Mutational analysis of a minibinder against X-Pro dipeptidyl-peptidase

The target is X-Pro dipeptidyl-peptidase from Actinomycetes.

Target sequence: MQDAGRPARITVGPWPHFSLALGGLMVREALEFGLAHARDERPPERTAVRLYVMGENTWRDFDSWPPPGYAPQRFHLHADGLLSVEPPDESTPDCYRYDPADPTPAVGGARITVTQRAGRADNTALEARPDVLTYTTAALEQDVEVIGEISAEIWFRSSQRSADVFVRLCDVDEHGRSFNVCDGLTALADADRTHCATVELWPTAHRFKRGHRIRVQVSSGAFPRYNRNPGTGEPRATAHALRAADQQVFHAPQHPSSIVLPVLQVS

Starting binder sequence: SEMTPEEMDEFFKENLKMMREHLREVKELFAENYDKLSPHFRRRAARIIRMMEQFLREFMEEYEEFQEEAAQ

Predicted complex (target, then binder):
Amino acid sequence: MQDAGRPARITVGPWPHFSLALGGLMVREALEFGLAHARDERPPERTAVRLYVMGENTWRDFDSWPPPGYAPQRFHLHADGLLSVEPPDESTPDCYRYDPADPTPAVGGARITVTQRAGRADNTALEARPDVLTYTTAALEQDVEVIGEISAEIWFRSSQRSADVFVRLCDVDEHGRSFNVCDGLTALADADRTHCATVELWPTAHRFKRGHRIRVQVSSGAFPRYNRNPGTGEPRATAHALRAADQQVFHAPQHPSSIVLPVLQVS
Amino acid sequence: SEMTPEEMDEFFKENLKMMREHLREVKELFAENYDKLSPHFRRRAARIIRMMEQFLREFMEEYEEFQEEAAQ
């Protein structure tokens, strides 16, 4: 509880307890900056961090979290499963059916663990399911390094008022295998109208190598990692009925779905 | 990958203990300072705490799956 002094550096690796160390740092800094701001005082010095950068697979030292030199880069969802920095053209939405009686399964996680189920895993079988949409860039012409907080804006409509939007960021290697990087889920209570769902993904440190592709999955779950949405409006822990939902993901100029990545800027 | 089942079990137990303690400390810090924060900082801290709770839950589920496989 007591913070007698700030550590000179916090190390954040691919292991679960180091991820919680980053979470703890983020809360402490939010509190310290919030209190300094309320008092019209200078904010305290940021804590240095040592991060394991996935994809590059090396340790890097930074003066702060989030590290300086990373700026938001928006990637838009497009028709035909495409992802690019260009704004979308007119297109019809992509559709899928989510059935909580056969829920979209969890594959991997946001971090590496001692088991394959929670860490980096091959998403090929999952992505073959009709309830998982994918949006993929062209082969990268240069490395793209992503360190920081990630969010997605998914224009979404469901046949049910209660629906979930799940987003996973993946790294597609030169052999076409898709490996998870990080993910997030948001629950909607008014999904029967077209809605811009903001999905916040867990922070990451990942370098996409030249020749790889950036992929975004959109679906309605990752069971049992996330409890399934029964589609009925009942609390998911006590629901006694399940209702399938027909989902739409929009990627047109009026409803431009996207993901925002903090990308390394070289000056 | 090179860990024995006994070593893996100890790894899970040790990490769960550390994760629970860390999360408790963060939640206490947040609660102690809640009234001093703007709505913006309250929402940010709450979101981060929910992400930490998600990690803990996922790690617990991994341990349960490990225990079930080890019992087969």

All structures and effects on binding described here are computed predictions, not measurements.

1. L29K, in the binder's first helix, is predicted to make binding neither tighter nor looser than in the starting design, which remains the running best. Leu29 rests against target Arg28 and Leu31, whereas the lysine only grazes Leu31. Elsewhere, binder Arg44 gains a salt bridge to target Glu29 and binder Met51 meets target Glu200, which may offset the lost packing.

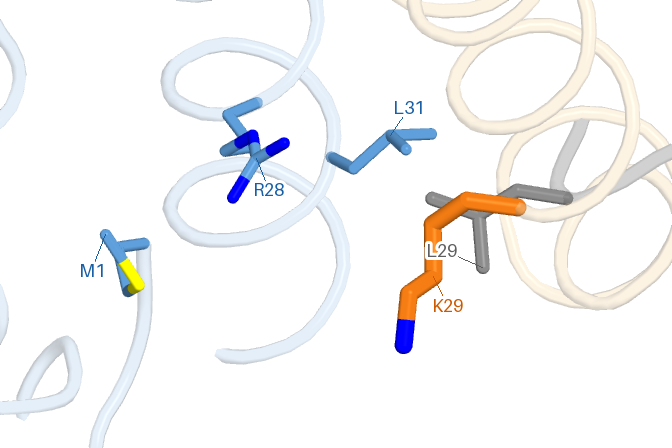
L29K with target Met1, Arg28 and Leu31, showing the old side chain in gray, the new one in orange and target residues in blue. In every panel, a dashed line is a polar contact in that particular model; the discussion ignores those that don't recur across predictions.

2. Versus the running best, the E32K variant is expected to be an equally good binder, and it is not retained. Neither glutamate nor lysine holds a lasting contact with the target from this first-helix position, which may explain why reversing the charge matters so little.

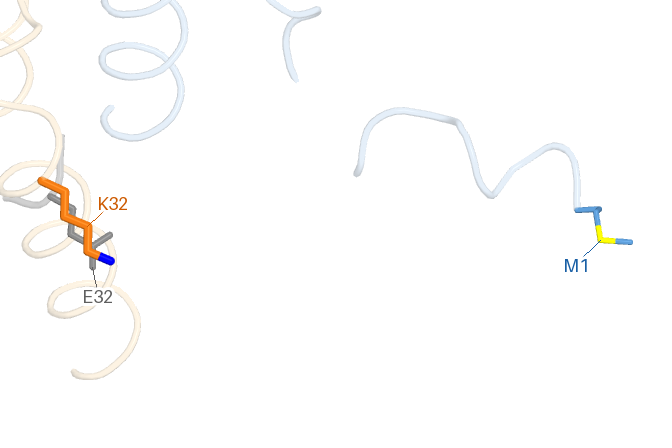
The E32K site, drawn with target Met1.

3. With Q54V, in the second helix, predicted binding is indistinguishable from that of the running best, which stands. Gln54 forms a hydrogen bond to the backbone of target Arg225 and lies against target Tyr226, while valine keeps no persistent contact. The glutamine's interactions thus appear dispensable in this background.

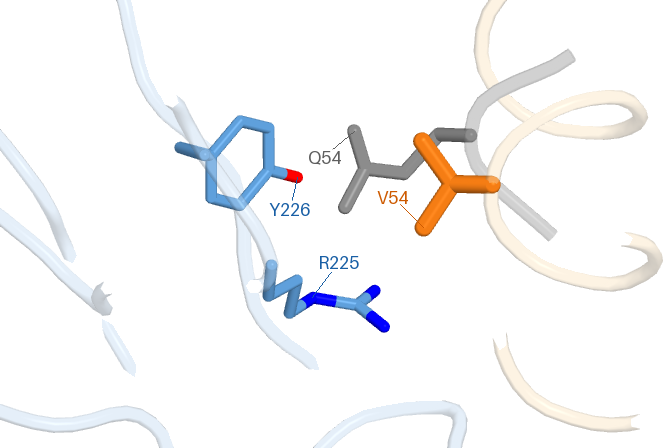
Q54V beside target Arg225 and Tyr226.

4. Introduced near the end of the second helix, E69D gives a predicted affinity that is conserved, and it is set aside. The mutation shortens the side chain while preserving its charge, and neither form engages the target steadily. A new contact between binder Phe59 and target Ile112, also seen with E32K, brings no evident benefit.

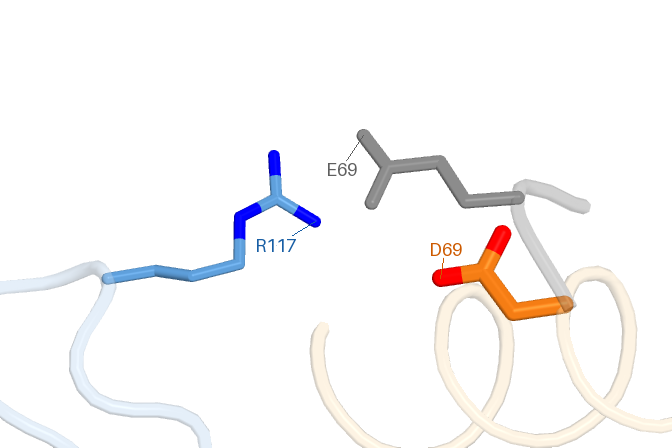
The E69D site, shown with target Arg117.

5. Once L29F and M52R are in the sequence, affinity is expected to be lower, so both are discarded. In the running best, Leu29 meets target Arg28 and Leu31, and Met52, in the second helix, covers target Leu20, Gly23 and Gly24. The variant cannot be placed reliably on the target, leaving its contacts unknown. Burying a charged arginine against that nonpolar patch is a plausible cost, although the two mutations are not tested separately.

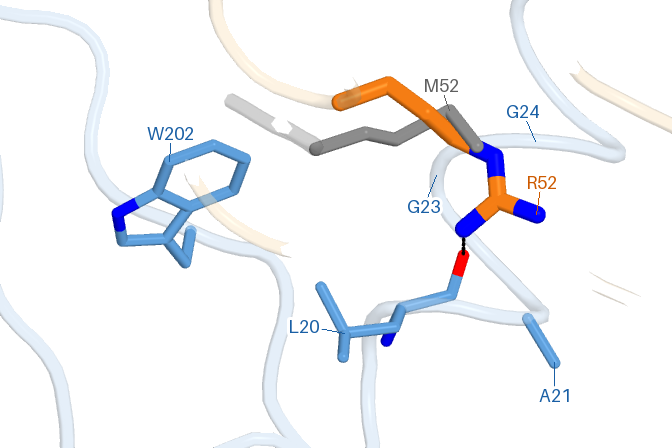
M52R among target Leu20, Ala21, Gly23, Gly24 and Trp202.

6. E61R is predicted to leave the binder neither tighter nor looser than the running best, and it is not adopted. Glu61, in the second helix, has no stable partner on the target, and arginine merely brushes target Pro224 and Arg225. The position seems too peripheral for its charge to count.

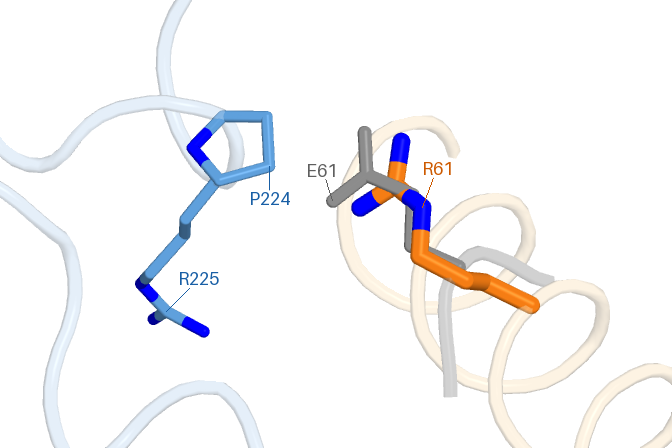
E61R alongside target Pro224 and Arg225.

7. Compared with the running best, the F30M variant is expected to bind equally well, so Phe30 stays. In the first helix, methionine settles against target Leu31, which phenylalanine only skims, while binder Phe41 loses contact with target Phe33. Closer packing at one site need not improve the interface as a whole.

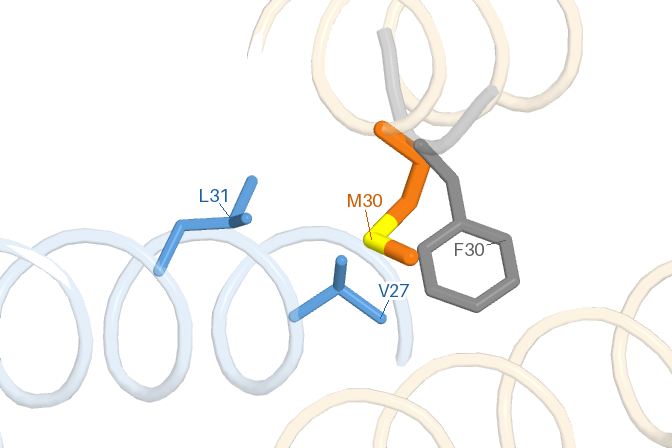
F30M with target Val27 and Leu31.

8. The variant pairing K36E and F55H is predicted to bind more tightly than the running best, and takes its place. At the end of the first helix, Glu36 keeps the lysine's contact with target Leu35 and adds a salt bridge to target Arg39, whose charge it complements. In the second helix, Phe55 lies against target Ser19, Ala110, Arg111 and Trp202. His55 exchanges the Arg111 contact for one with target Leu20 and forms hydrogen bonds to Ser19 and the backbone of target Pro16. A ring with polar nitrogens may suit this partly polar site, but the gain cannot be assigned to either mutation alone.

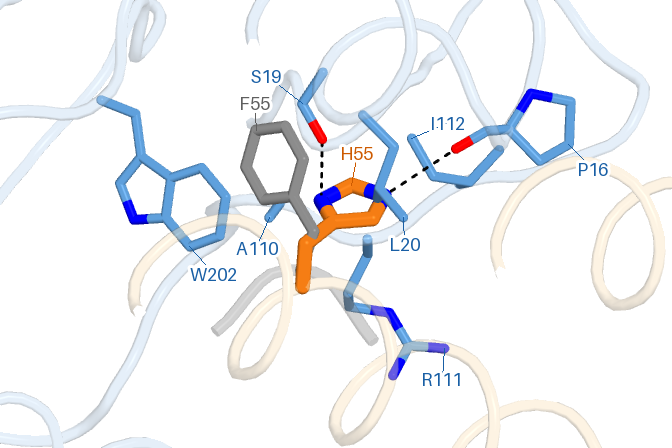
F55H amid target Pro16, Ser19, Leu20, Ala110, Arg111 and Trp202.

9. Introduced into this new running best, F41I gives an improved predicted affinity and is carried forward. Phe41, early in the second helix, presses on target Ala30 and Gly34, whereas isoleucine makes only glancing contact with these residues and Leu31. Binder Phe30 meanwhile comes to rest on target Leu31. The lighter contacts at position 41 do not explain the gain, though a smaller side chain may let neighboring residues seat better.

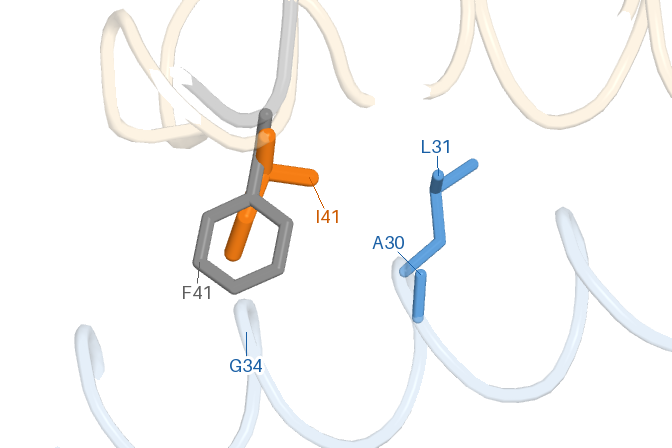
F41I opposite target Ala30, Leu31 and Gly34.

10. Once A45G and Q54F are in the second helix, affinity is predicted to fall, and neither is kept. Ala45 lightly touches target Val27 and Leu31, and glycine retains only the slight Val27 contact. Gln54, here lying against target Trp202 and hydrogen-bonded to Tyr226, gives way to a phenylalanine that leans on Arg225 and Tyr226 without that bond. Glycine may destabilize the helix, or the aromatic ring may fit poorly. The earlier tolerance of valine suggests that losing glutamine is not the whole explanation.

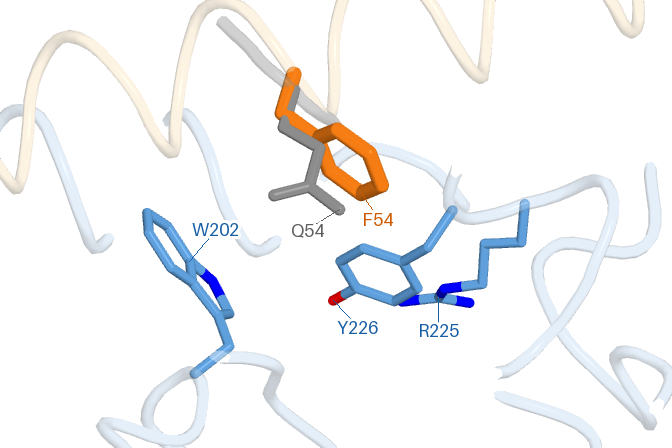
Q54F with target Trp202, Arg225 and Tyr226.

11. F11W and H22E, both in the first helix, are predicted to make the binder tighter, and this variant becomes the running best. Trp11 keeps the phenylalanine's contact with target Pro16 and shifts from target Val114 to Ile112. His22 lies against target Leu20 and Ala21, while Glu22 retains Leu20 and forms a salt bridge with target Arg28. The new charge pair is an attractive explanation, but the larger aromatic ring could also contribute.

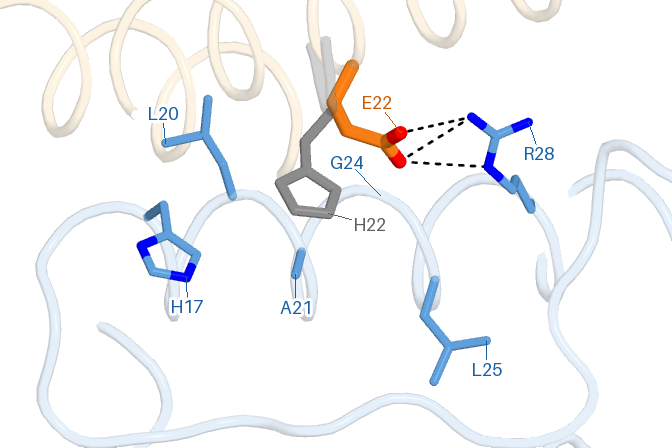
H22E near target Leu20, Ala21, Gly24 and Arg28.

12. Versus the running best, the M51Q variant is expected to be the stronger binder, and the mutation is retained. Both side chains sit against target Trp202 from the second helix. Binder Ile48 now reaches that tryptophan as well, while binder Gln54 leaves it. Glutamine offers a polar tip at a similar length, which may suit the local surroundings, but the contacts give no clear reason for the improvement.

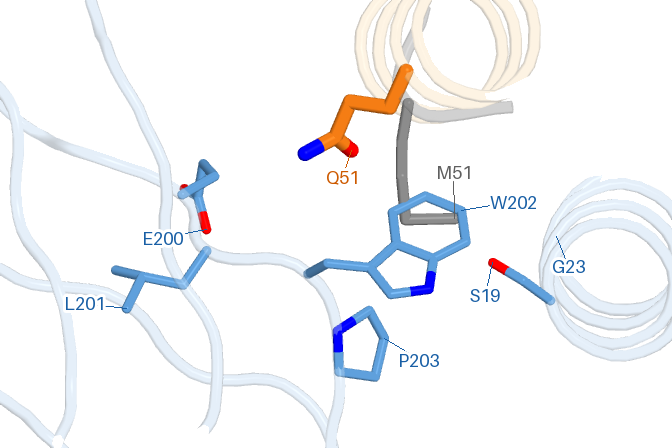
M51Q with target Ser19, Gly23, Glu200 and Trp202.

13. With M52W and Q54W together, computed binding is far looser than for the running best, and both are rejected. Trp52 covers the same target Leu20, Gly23 and Gly24 as methionine. Trp54 lies on target Pro224 and Arg225, giving up the glutamine's hydrogen bond to the Arg225 backbone and its Tyr226 contact. In the other helix, binder Asn15 loses its hydrogen bond to target His17. The added bulk may shift the binder on the target, though either tryptophan could be responsible.

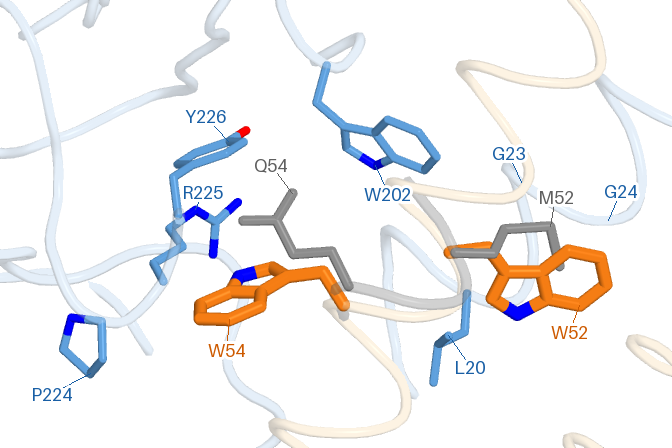
M52W and Q54W with target Leu20, Gly23, Gly24, Pro224, Arg225 and Tyr226.

14. Introduced into the second helix, R44E compromises the predicted affinity and is dropped. Arg44 forms a salt bridge with target Glu149, so the mutation replaces an attraction with neighboring negative charges. Binder Arg47 takes over the pairing with Glu149, apparently without making up the loss. Charge complementarity is the likely requirement here.

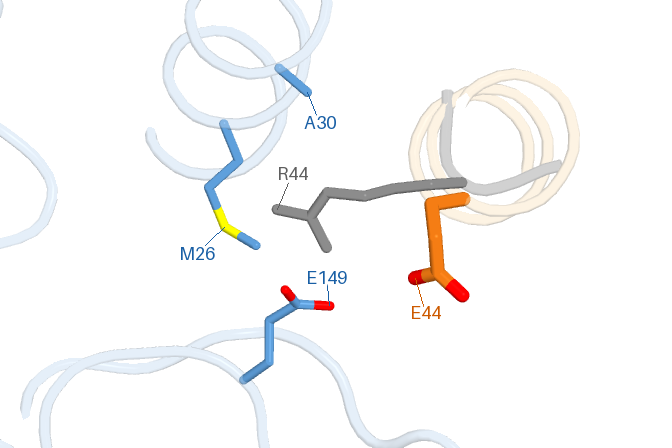
R44E beside target Met26, Ala30 and Glu149.

15. Once L29Y is in the sequence, affinity is expected to be essentially unchanged, and the running best keeps its leucine. Tyrosine preserves the contact with target Leu31 and extends to Leu35, amid mixed gains and losses elsewhere. Together with the earlier lysine variant, this suggests that position 29 accepts quite different side chains.

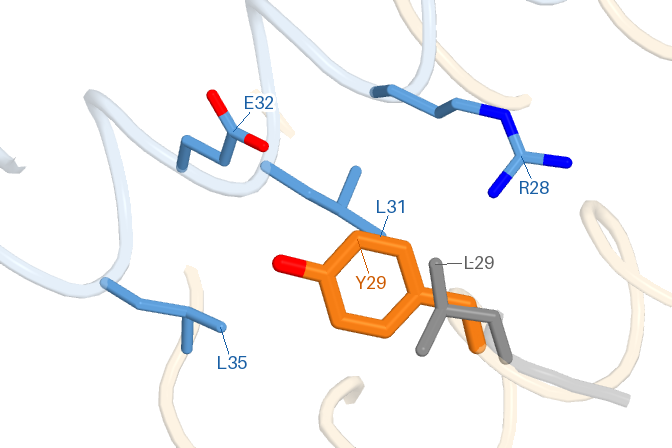
L29Y with target Arg28, Leu31, Glu32 and Leu35.

16. L37Y and M52W are predicted to make the binder much looser than the running best, and neither is carried forward. In the loop between the helices, Tyr37 adds target Gly34 to the leucine's contacts with Leu31 and Leu35. Trp52 keeps target Leu20 and Gly24 but trades Gly23 for Val27, and binder Glu22 and Val26 both lose touch with Gly24. Glycines allow helices to approach closely, and tryptophan may wedge them apart. Its presence in both this variant and variant 13 supports that inference without isolating it.

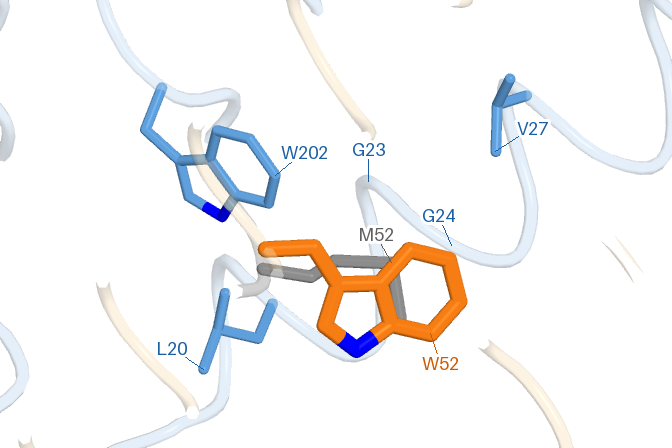
M52W among target Leu20, Gly23, Gly24, Val27 and Trp202.

17. Against the running best, the R47D variant is expected to be the weaker binder, so Arg47 stays. The arginine reaches from the second helix to lie against target Glu200, whereas the short aspartate finds no steady partner. Lost reach and a negative charge facing an acidic region could both contribute.

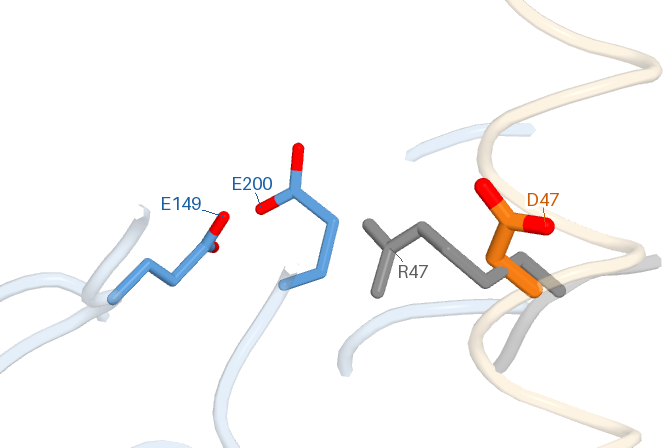
R47D with target Glu149 and Glu200.

18. For E22L combined with L29V, predicted binding is far looser, and the running best stands. Leu22 touches target Leu20 and Gly24 but cannot replace the glutamate's salt bridge to Arg28. Val29 retains the contact with target Leu31, while binder Gln54 parts from target Tyr226. Since position 29 tolerates lysine and tyrosine, the missing salt bridge is the likelier cause, although valine's low helix propensity may add to it.

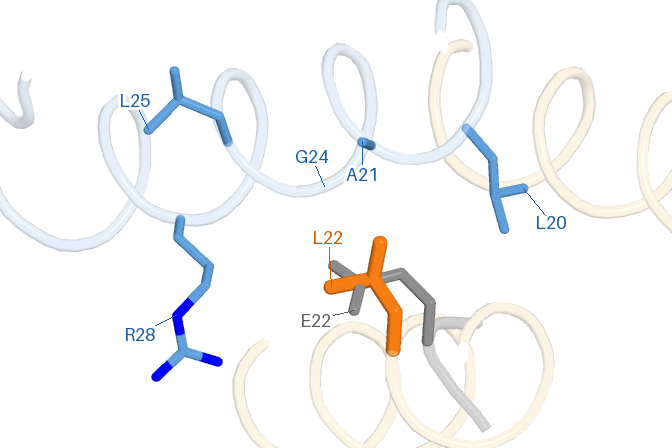
E22L near target Leu20, Ala21, Gly24 and Arg28.

The best design overall is variant 12, which carries F11W, H22E, K36E, F41I, M51Q and F55H. It is predicted to bind far better than the starting design, and its interface is modelled with confidence.

Final binder sequence: SEMTPEEMDEWFKENLKMMREELREVKELFAENYDELSPHIRRRAARIIRQMEQHLREFMEEYEEFQEEAAQ

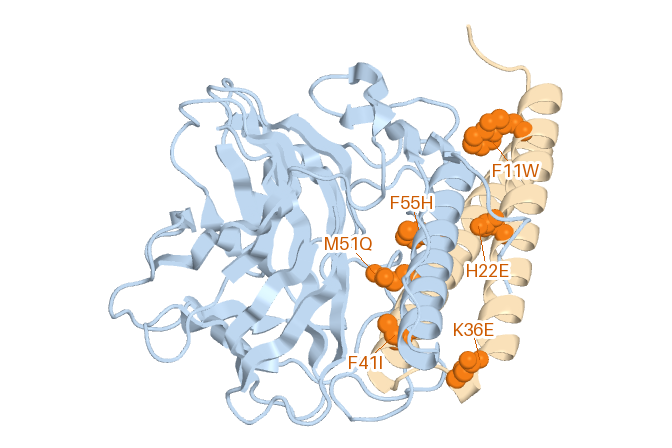
The whole final complex, with the target in pale blue, the binder in pale orange and the side chains that differ from the start as orange spheres.

The predictions favor a binder that lays a close-fitting nonpolar face along the target's helical stretch from Pro16 to Arg39. Binder Met19, Val26, Ile48 and Met52 cover the region around target Leu20, Gly23, Gly24 and Val27, while binder Leu29, Phe30 and Leu37 gather at target Leu31. Isoleucine is preferred to phenylalanine at position 41. Binder Met8 and Phe12 add nonpolar contacts at target Ile112, though their importance is untested. Beside target Trp202, polar side chains fare well: glutamine at position 51 and, as part of a double mutation, histidine at 55, which hydrogen-bonds to target Ser19.

Around this core, the predictions favor complementary charges. The clearest evidence is for arginines at binder positions 44 and 47, facing target Glu149 and Glu200. Glutamates at 22 and 36, facing target Arg28 and Arg39, are supported only by paired mutations. Positions 29, 30, 32, 54, 61 and 69 tolerate the single mutations tried. The changes to avoid are acidic residues at 44 or 47 and, less certainly because they come in pairs, loss of the acid at 22, glycine at 45, large aromatics at 54, and tryptophan or arginine at 52, where the binder lies against the target's glycines.